Student: What surface of the target does this binder cover?

Tutor: It covers a largely acidic patch of strands, loops and helical residues, dotted with tyrosines, on an Immunity 22 family protein from Bacillota. The 87-residue minibinder meets it with two helices. All structures and binding effects discussed here are predictions, not measurements.

Student: The target sequence is: MEKQGWVSVWLGNINDEDSIGEYVDLTYDEDGESVPSQFFIDFKIDVDETDEDTIEKEVYKNSSSDIATLLDGCSYEEIVIPKIQKSINLKKSYNAVILIYNFQYQNEISSTGAFDFITATNYE

The starting binder is: SQESLLSKARFKVQKARSLIKRIIRVMAEGGPDAPEEFRRGKRFFLSAHNDGKRILGKADPSEEAAMLREMLKVLLEKMEELDREMN

Computed backbone of the complex, before any changes:
């Protein structure tokens, strides 16, 4: 659900920047309507509840189980990283990150294919 | 709305700021991957900076809009300084 001041975080494993772009990035049909990417389909996220300008994604050369390494450089990192570090212990290593700001993920789907939903937290 | 534009611009400024800090950490750590990680960080910084400028171009004049434009200018100057130090 659209929710000002919240961020939802996914971690995953994917080959490269082109692959995460293909997975996440929205496209547009002949009428100019946004077409959900496979990421939105997999997690049943309504595109209209999100703002494309506040979606962030990252792929690293090496995988890590360290939150600070994975979220390094994210918006509002001084708030987001410590909050997630205090509440989340990663059980596996990831090399990819997807964040949606001003959105609280509330669906029941916690994992699909290459990505896991980790948490939602407030950054304001 | 104007409030929505300012919220998005603020967001892009925060992203650009975080990327500068990440780039500084990459330069300080060094190692064999540092040149590639610097180039990636710079690319992401420029994208966030340019998005912020584009969004602010749509915003009506205000104290916050002026402050955000100034922050982007200072951050770009910092990125250029880091680029000179790396290259």
């Amino acid at each position: 659900m659209e929710k000002q001041g919240w961020v939802s975080v996914w971690l995953g494993n994917i080959n490269d920047e082109d692959s995460i772009g293909e997975y996440v990035d929205l496209t547009y049909d002949e009428d100019g309507e946004s077409v959900p990417s496979q990421f939105f389909i997999d997690f049943k996220i309504d595109v209209d509840e999100t703002d494309e300008d506040t979606i962030e994604k990252e792929v690293y050369k090496n995988s890590s189980s360290d939150i600070a390494t994975l979220l390094d450089g994210c918006s509002y990192e001084e708030i987001v990283i410590p909050k997630i570090q205090k509440s989340i212990n990663l059980k596996k290593s990831y090399n990819a990150v997807i964040l949606i700001y001003n959105f609280q993920y509330q669906n029941e789907i916690s994992s699909t294919g290459a990505f896991d939903f980790i948490t939602a937290t407030n950054y304001e | 709305s104007q409030e929505s534009l300012l919220s998005k611009a603020r967001f892009k400024v925060q992203k650009a700021r975080s990327l500068i800090k990440r780039i500084i950490r990459v330069m300080a750590e060094g190692g064999p991957d540092a040149p590639e990680e610097f180039r990636r960080g710079k690319r992401f910084f420029l994208s966030a900076h340019n998005d912020g400028k584009r969004i602010l171009g749509k915003a009506d004049p205000s104290e916050e809009a002026a402050m955000l434009r100034e922050m982007l200018k200072v951050l770009l100057e910092k990125m250029e300084e880091l680029d000179r130090e790396m290259n």

Each variant is compared with the best design so far, the reference. What does the binder mutation E36S do?

Tutor: Predicted binding is about the same, so the start remains the reference. E36, on helix 2, only grazes the target's K61, and serine makes no lasting contact, so little seems to be lost.

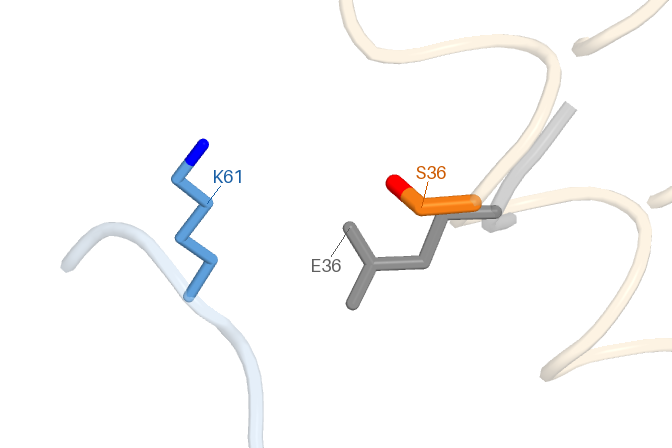
E36S beside the target's K61, with the old side chain gray, the new one orange and target residues blue. These views use one predicted model apiece and draw its polar contacts as dashes; only those that persist from model to model count as bonds in the text.

Student: What about R22L, on helix 1?

Tutor: It is far inferior by the score. R22 forms a salt bridge with the target's E58 and rests against D72 and G73. Leucine cannot pair with an acid, which may explain the loss, but this variant has no reliable modelled pose to inspect.

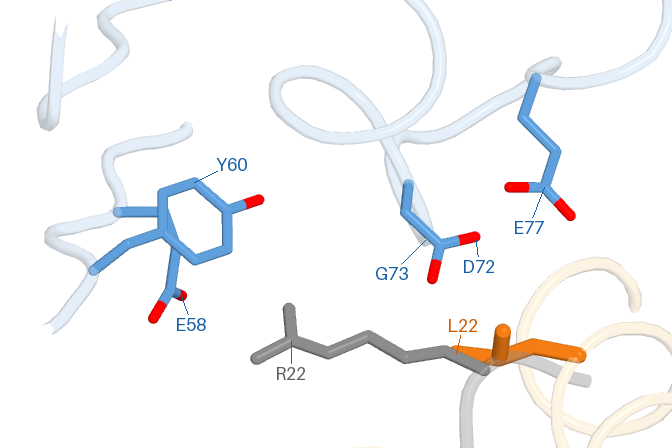
R22L with the target's E58, Y60, D72, G73 and E77.

Student: How does K15R, on the same helix, fare?

Tutor: It is predicted to strengthen binding greatly, and becomes the reference. Both residues form a salt bridge with the target's E56 and a hydrogen bond to the backbone of G73, while lysine's backbone bond to S75 drops out. Arginine's broad, flat charged group may serve acid and backbone together better, though the contacts alone don't explain the gain.

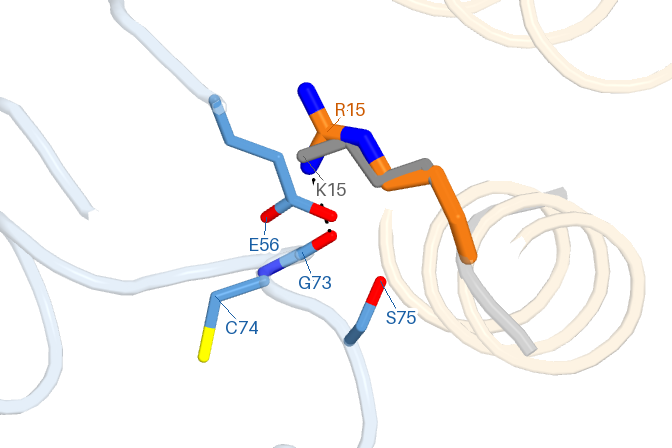
K15R with the target's E56, G73, C74 and S75.

Student: And K8I, earlier in helix 1?

Tutor: The predicted effect is positive, and K8I joins K15R in the reference. Lysine forms salt bridges with the target's D51 and D53, whereas isoleucine simply lies against D53. Exposed salt bridges often yield little because water competes for the charges, so packing may be worth more here.

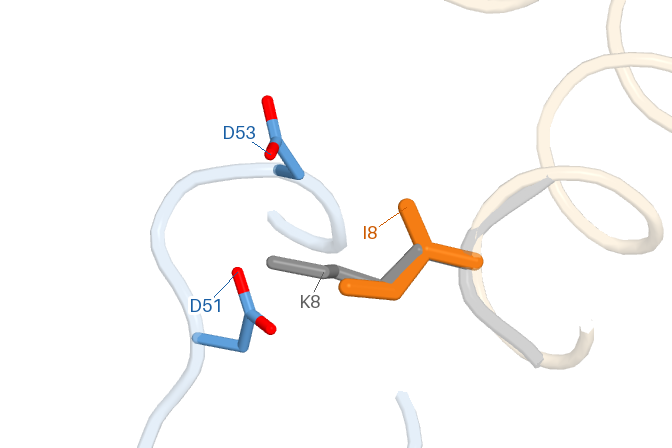
K8I near the target's D51 and D53.

Student: What happens with D33G, on helix 2?

Tutor: Predicted binding is weaker, so D33 stays. Its salt bridge to the target's K61 disappears, although the binder's R15 gains a backbone hydrogen bond to the target's S75. The cost could come from glycine loosening the helix, and need not come from the missing charge.

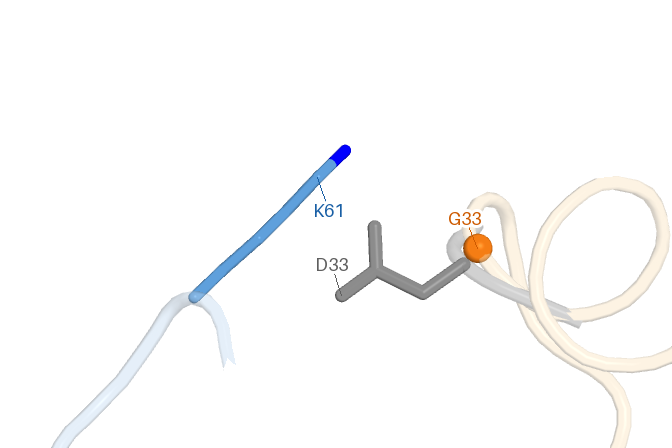
D33G beside the target's K61.

Student: What does R43L do on that helix?

Tutor: It is computed to be neutral, and the reference stands. Leucine gives up a salt bridge with the target's E17 and finds no replacement, suggesting that this pair is dispensable.

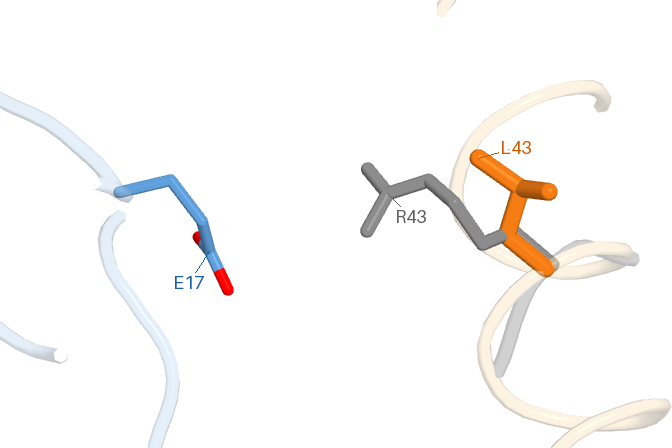
R43L beside the target's E17.

Student: And K21G, on helix 1?

Tutor: It is level with the reference by the score and is not kept. A salt bridge to the target's E78 goes, as does the hydrogen bond from the binder's R22 to the target's D72 backbone. A new salt bridge between binder K12 and target D53 may compensate.

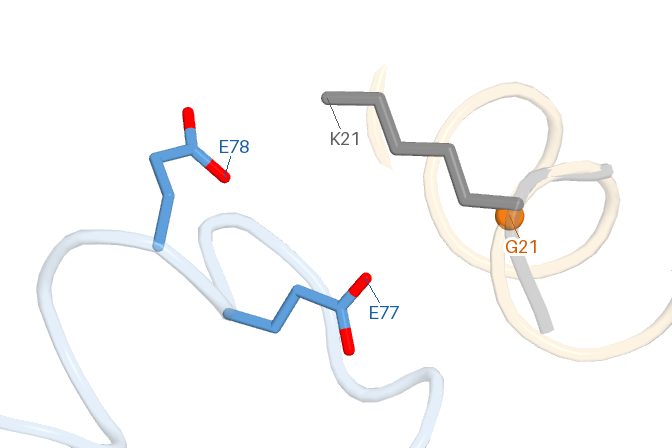
K21G near the target's E77 and E78.

Student: How does K12N compare?

Tutor: It is computed to be highly unfavorable. K12, on helix 1, lies along the target's D53 and hydrogen-bonds to its backbone. Asparagine is shorter and uncharged, so it may fail to reach, but the variant cannot be placed on the target with confidence.

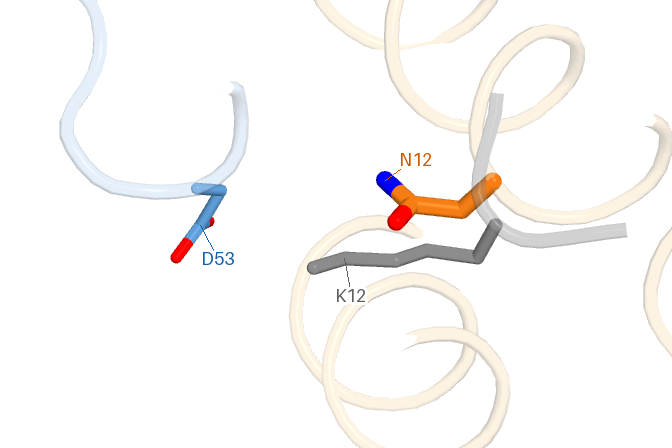
K12N beside the target's D53.

Student: What about S18H?

Tutor: Predicted binding is much weaker. On helix 1, serine nestles against the target's G73 and E77 and hydrogen-bonds to the C74 backbone. Histidine bonds to E77 instead, while the binder's F11 loses touch with target E56, and its R22 loses contacts with target G73 and the D72 backbone. The larger ring probably pushes the helix away from this loop.

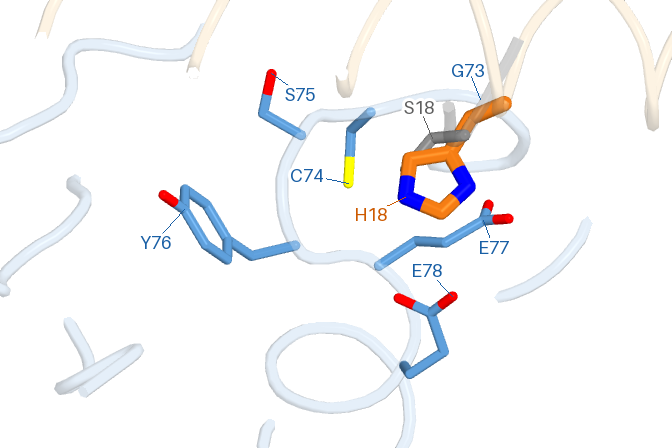
S18H with the target's residues G73 through E78.

Student: And S7L, near the start of helix 1?

Tutor: The predicted effect is negligible, so serine stays. It only brushes the target's Q4 and N102. Leucine settles against Q4, but covering that polar side chain apparently earns little.

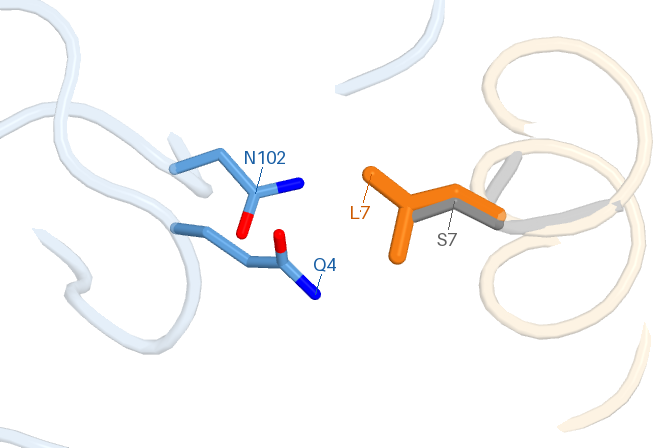
S7L near the target's Q4 and N102.

Student: Returning to position 8, what does I8E do?

Tutor: It is predicted to weaken binding sharply. Isoleucine rests on the target's D53, while the glutamate variant has no dependable pose. Repulsion is a likely cause, since the mutation puts an acid near the target's D51 and D53.

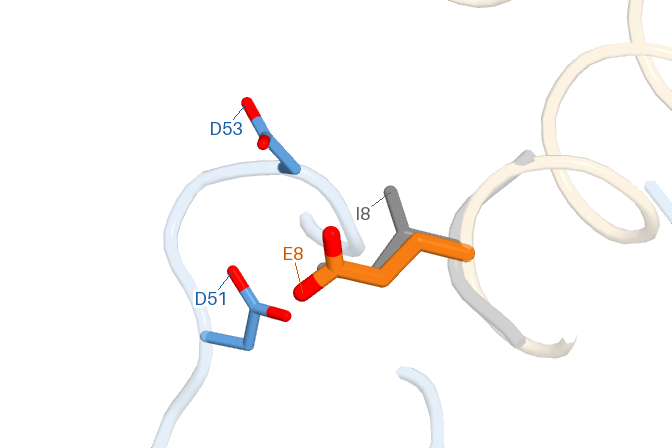
I8E near the target's D51 and D53.

Student: And E36R, back on helix 2?

Tutor: The predicted effect is strongly negative. Either residue only skims the target's K61, but with arginine the binder's R22 loses its bond to the target's D72 backbone, and binder F44 comes off target E58. Since serine is tolerated here, arginine's bulk or its positive charge near K61 is a likelier cause than removal of the acid.

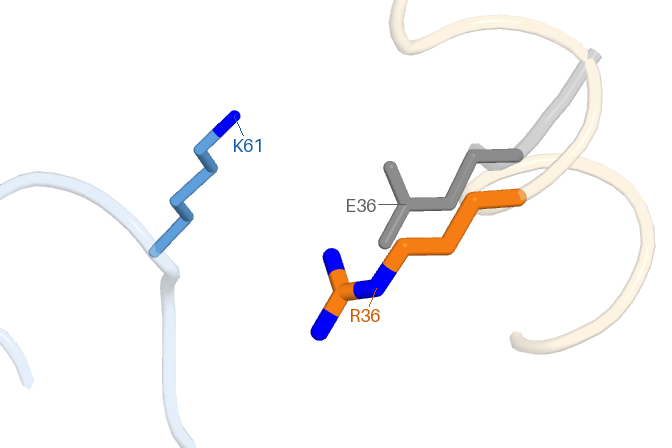
E36R beside the target's K61.

Student: How does S7T fare?

Tutor: Predicted binding is essentially unchanged, and the reference holds. Threonine keeps the hydroxyl and adds a methyl group, with the same faint contact to the target's Q4 and N102.

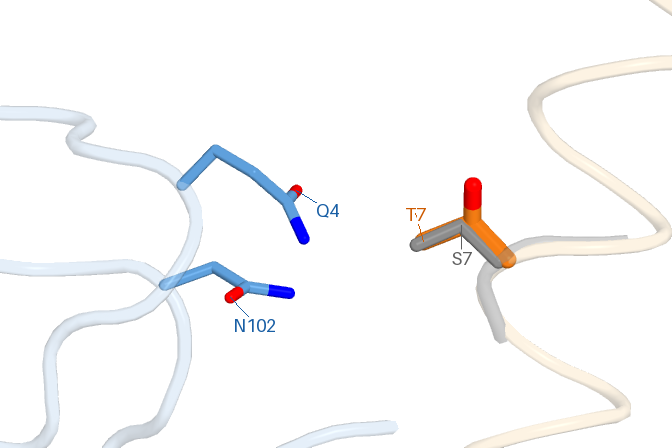
S7T near the target's Q4 and N102.

Student: What about F11I, on helix 1?

Tutor: It is far superior by the score, so the reference now carries K8I/F11I/K15R. Phenylalanine lies against the target's T54, E56, S75 and Y101. Isoleucine keeps Y101, reaches Y123 and makes a backbone hydrogen bond to S75. Nearby, binder E3 bonds to target Q4, and binder S7 meets Q4 and bonds to N102, although binder I8 leaves target D53 and binder R22 leaves target G73. The smaller hydrophobic side chain may let this end of the helix seat better.

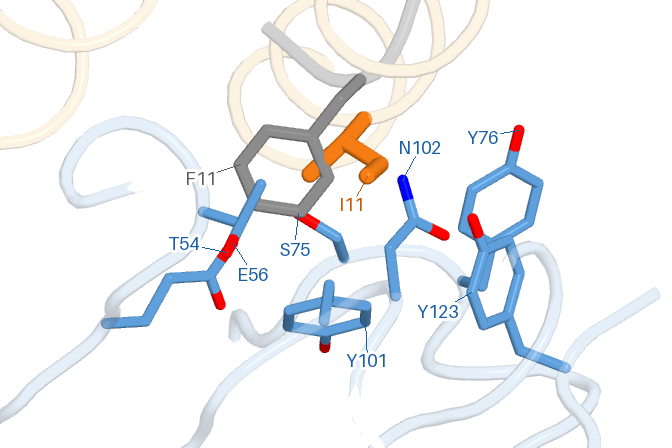
F11I with the target's T54, E56, S75, Y101 and Y123.

Student: What does I8T do from there?

Tutor: It is computed to make no real difference, so I8 remains. Isoleucine now sits against the target's D51 and T54, whereas threonine hydrogen-bonds to D51 and the binder's I11 picks up T54. Both side chains branch close to the backbone, and may fill the space similarly.

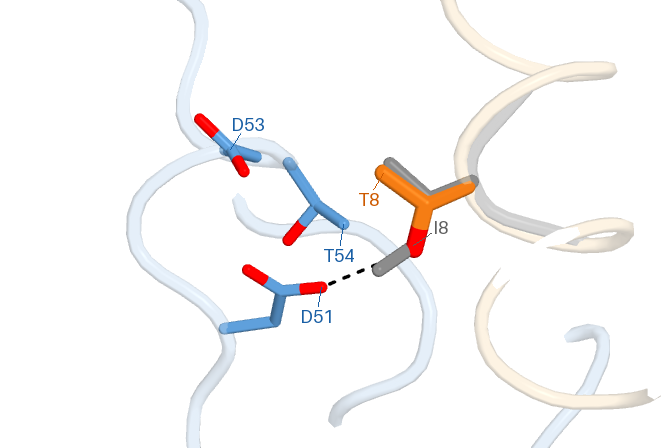
I8T with the target's D51, D53 and T54.

Student: And R10T, on the same helix?

Tutor: It roughly ties by the score and is not adopted. Arginine is at the fringe of the target's Q4, Y76 and E124, and threonine only grazes Y76, so there seems little to lose.

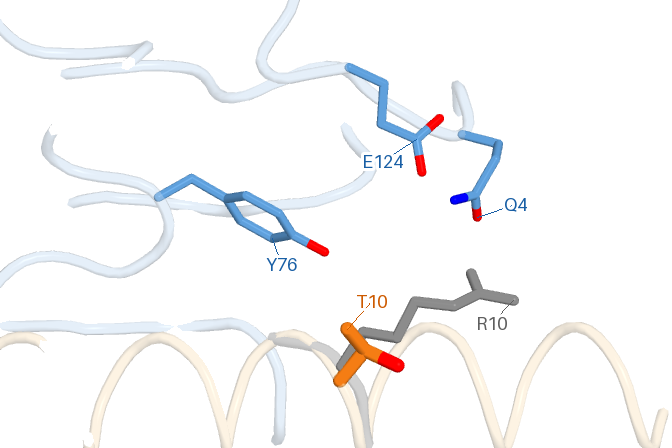
R10T with the target's Q4, Y76 and E124.

Student: How does D33R compare?

Tutor: The predicted effect is neutral, and D33 is retained. The salt bridge with the target's K61 gives way to packing against it, despite the like charges. That bridge therefore looks optional, which fits a flexibility cost for glycine, although D33G is judged against an earlier reference.

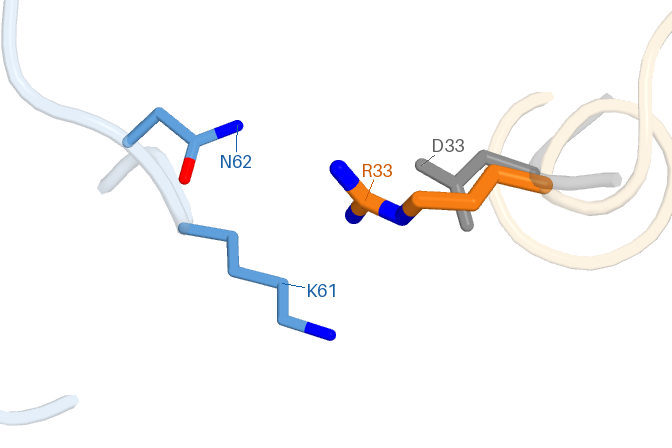
D33R near the target's K61 and N62.

Student: What happens with E3L, at the tip of helix 1?

Tutor: Predicted binding holds steady, as does the reference. The hydrogen bond to the target's Q4 is lost, perhaps offset by a new salt bridge between binder R10 and target E124.

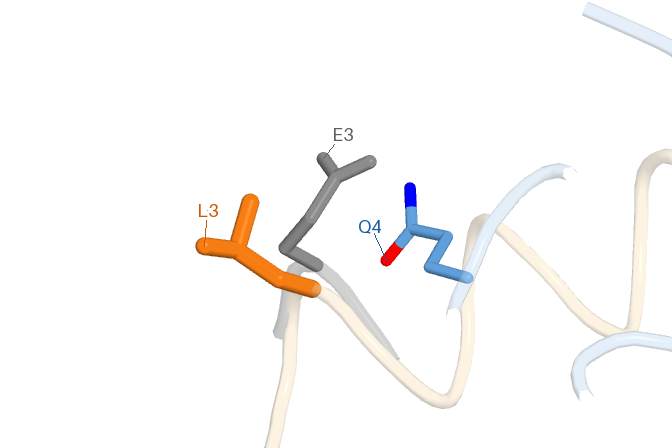
E3L beside the target's Q4.

Student: And R25T, toward the other end of that helix?

Tutor: It is predicted to leave binding much as it is, and is not carried forward. Threonine drops the salt bridge to the target's D72 and makes no stable contact, so that pair probably contributes little.

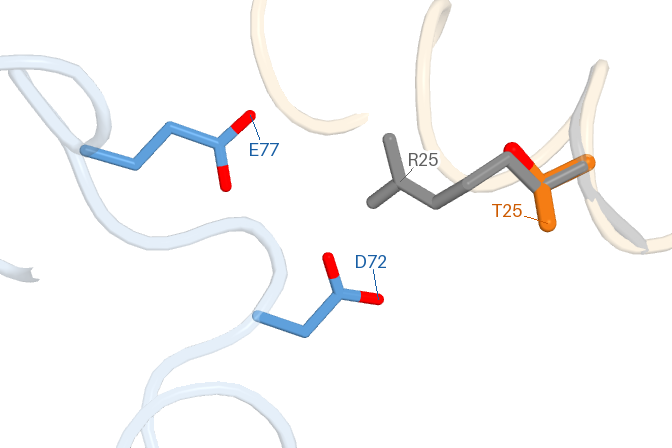
R25T near the target's D72 and E77.

Student: Which design is best overall?

Tutor: The K8I/F11I/K15R variant, with a confidently modelled interface and much stronger predicted binding than the start. Its sequence is: SQESLLSIARIKVQRARSLIKRIIRVMAEGGPDAPEEFRRGKRFFLSAHNDGKRILGKADPSEEAAMLREMLKVLLEKMEELDREMN

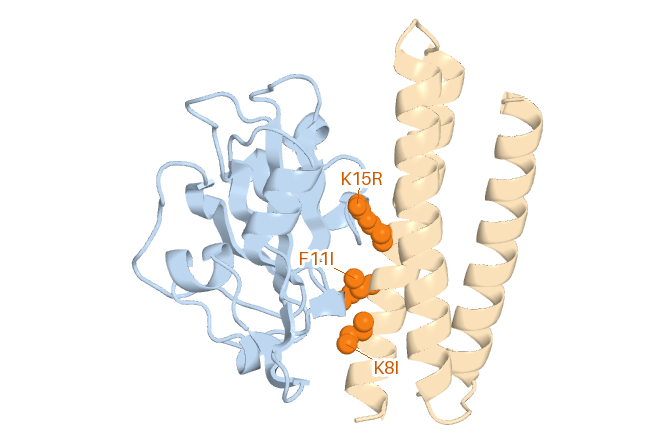
The final complex, with the target pale blue, the binder pale orange and the K8I/F11I/K15R side chains as orange spheres.

Student: So what does this target want from a binder?

Tutor: The predictions favor an interface carried mainly by helix 1, with long basic side chains that reach both target acids and target backbone. These are arginine at 15 for E56 and G73, arginine at 22 for E58 and D72, and lysine at 12 for D53. They also favor isoleucine over phenylalanine at 11, against the target's Y101 and Y123, a small serine at 18 by its C74 backbone, and an uncharged, branched isoleucine or threonine at 8.

Binder positions 3, 7, 10, 21, 25 and 43 tolerate the single mutations tried, so not every salt bridge matters. The predictions argue against an acid at 8, a bulky residue like histidine at 18, glycine at 33, arginine at 36, and shorter, uncharged replacements at 12 or 22.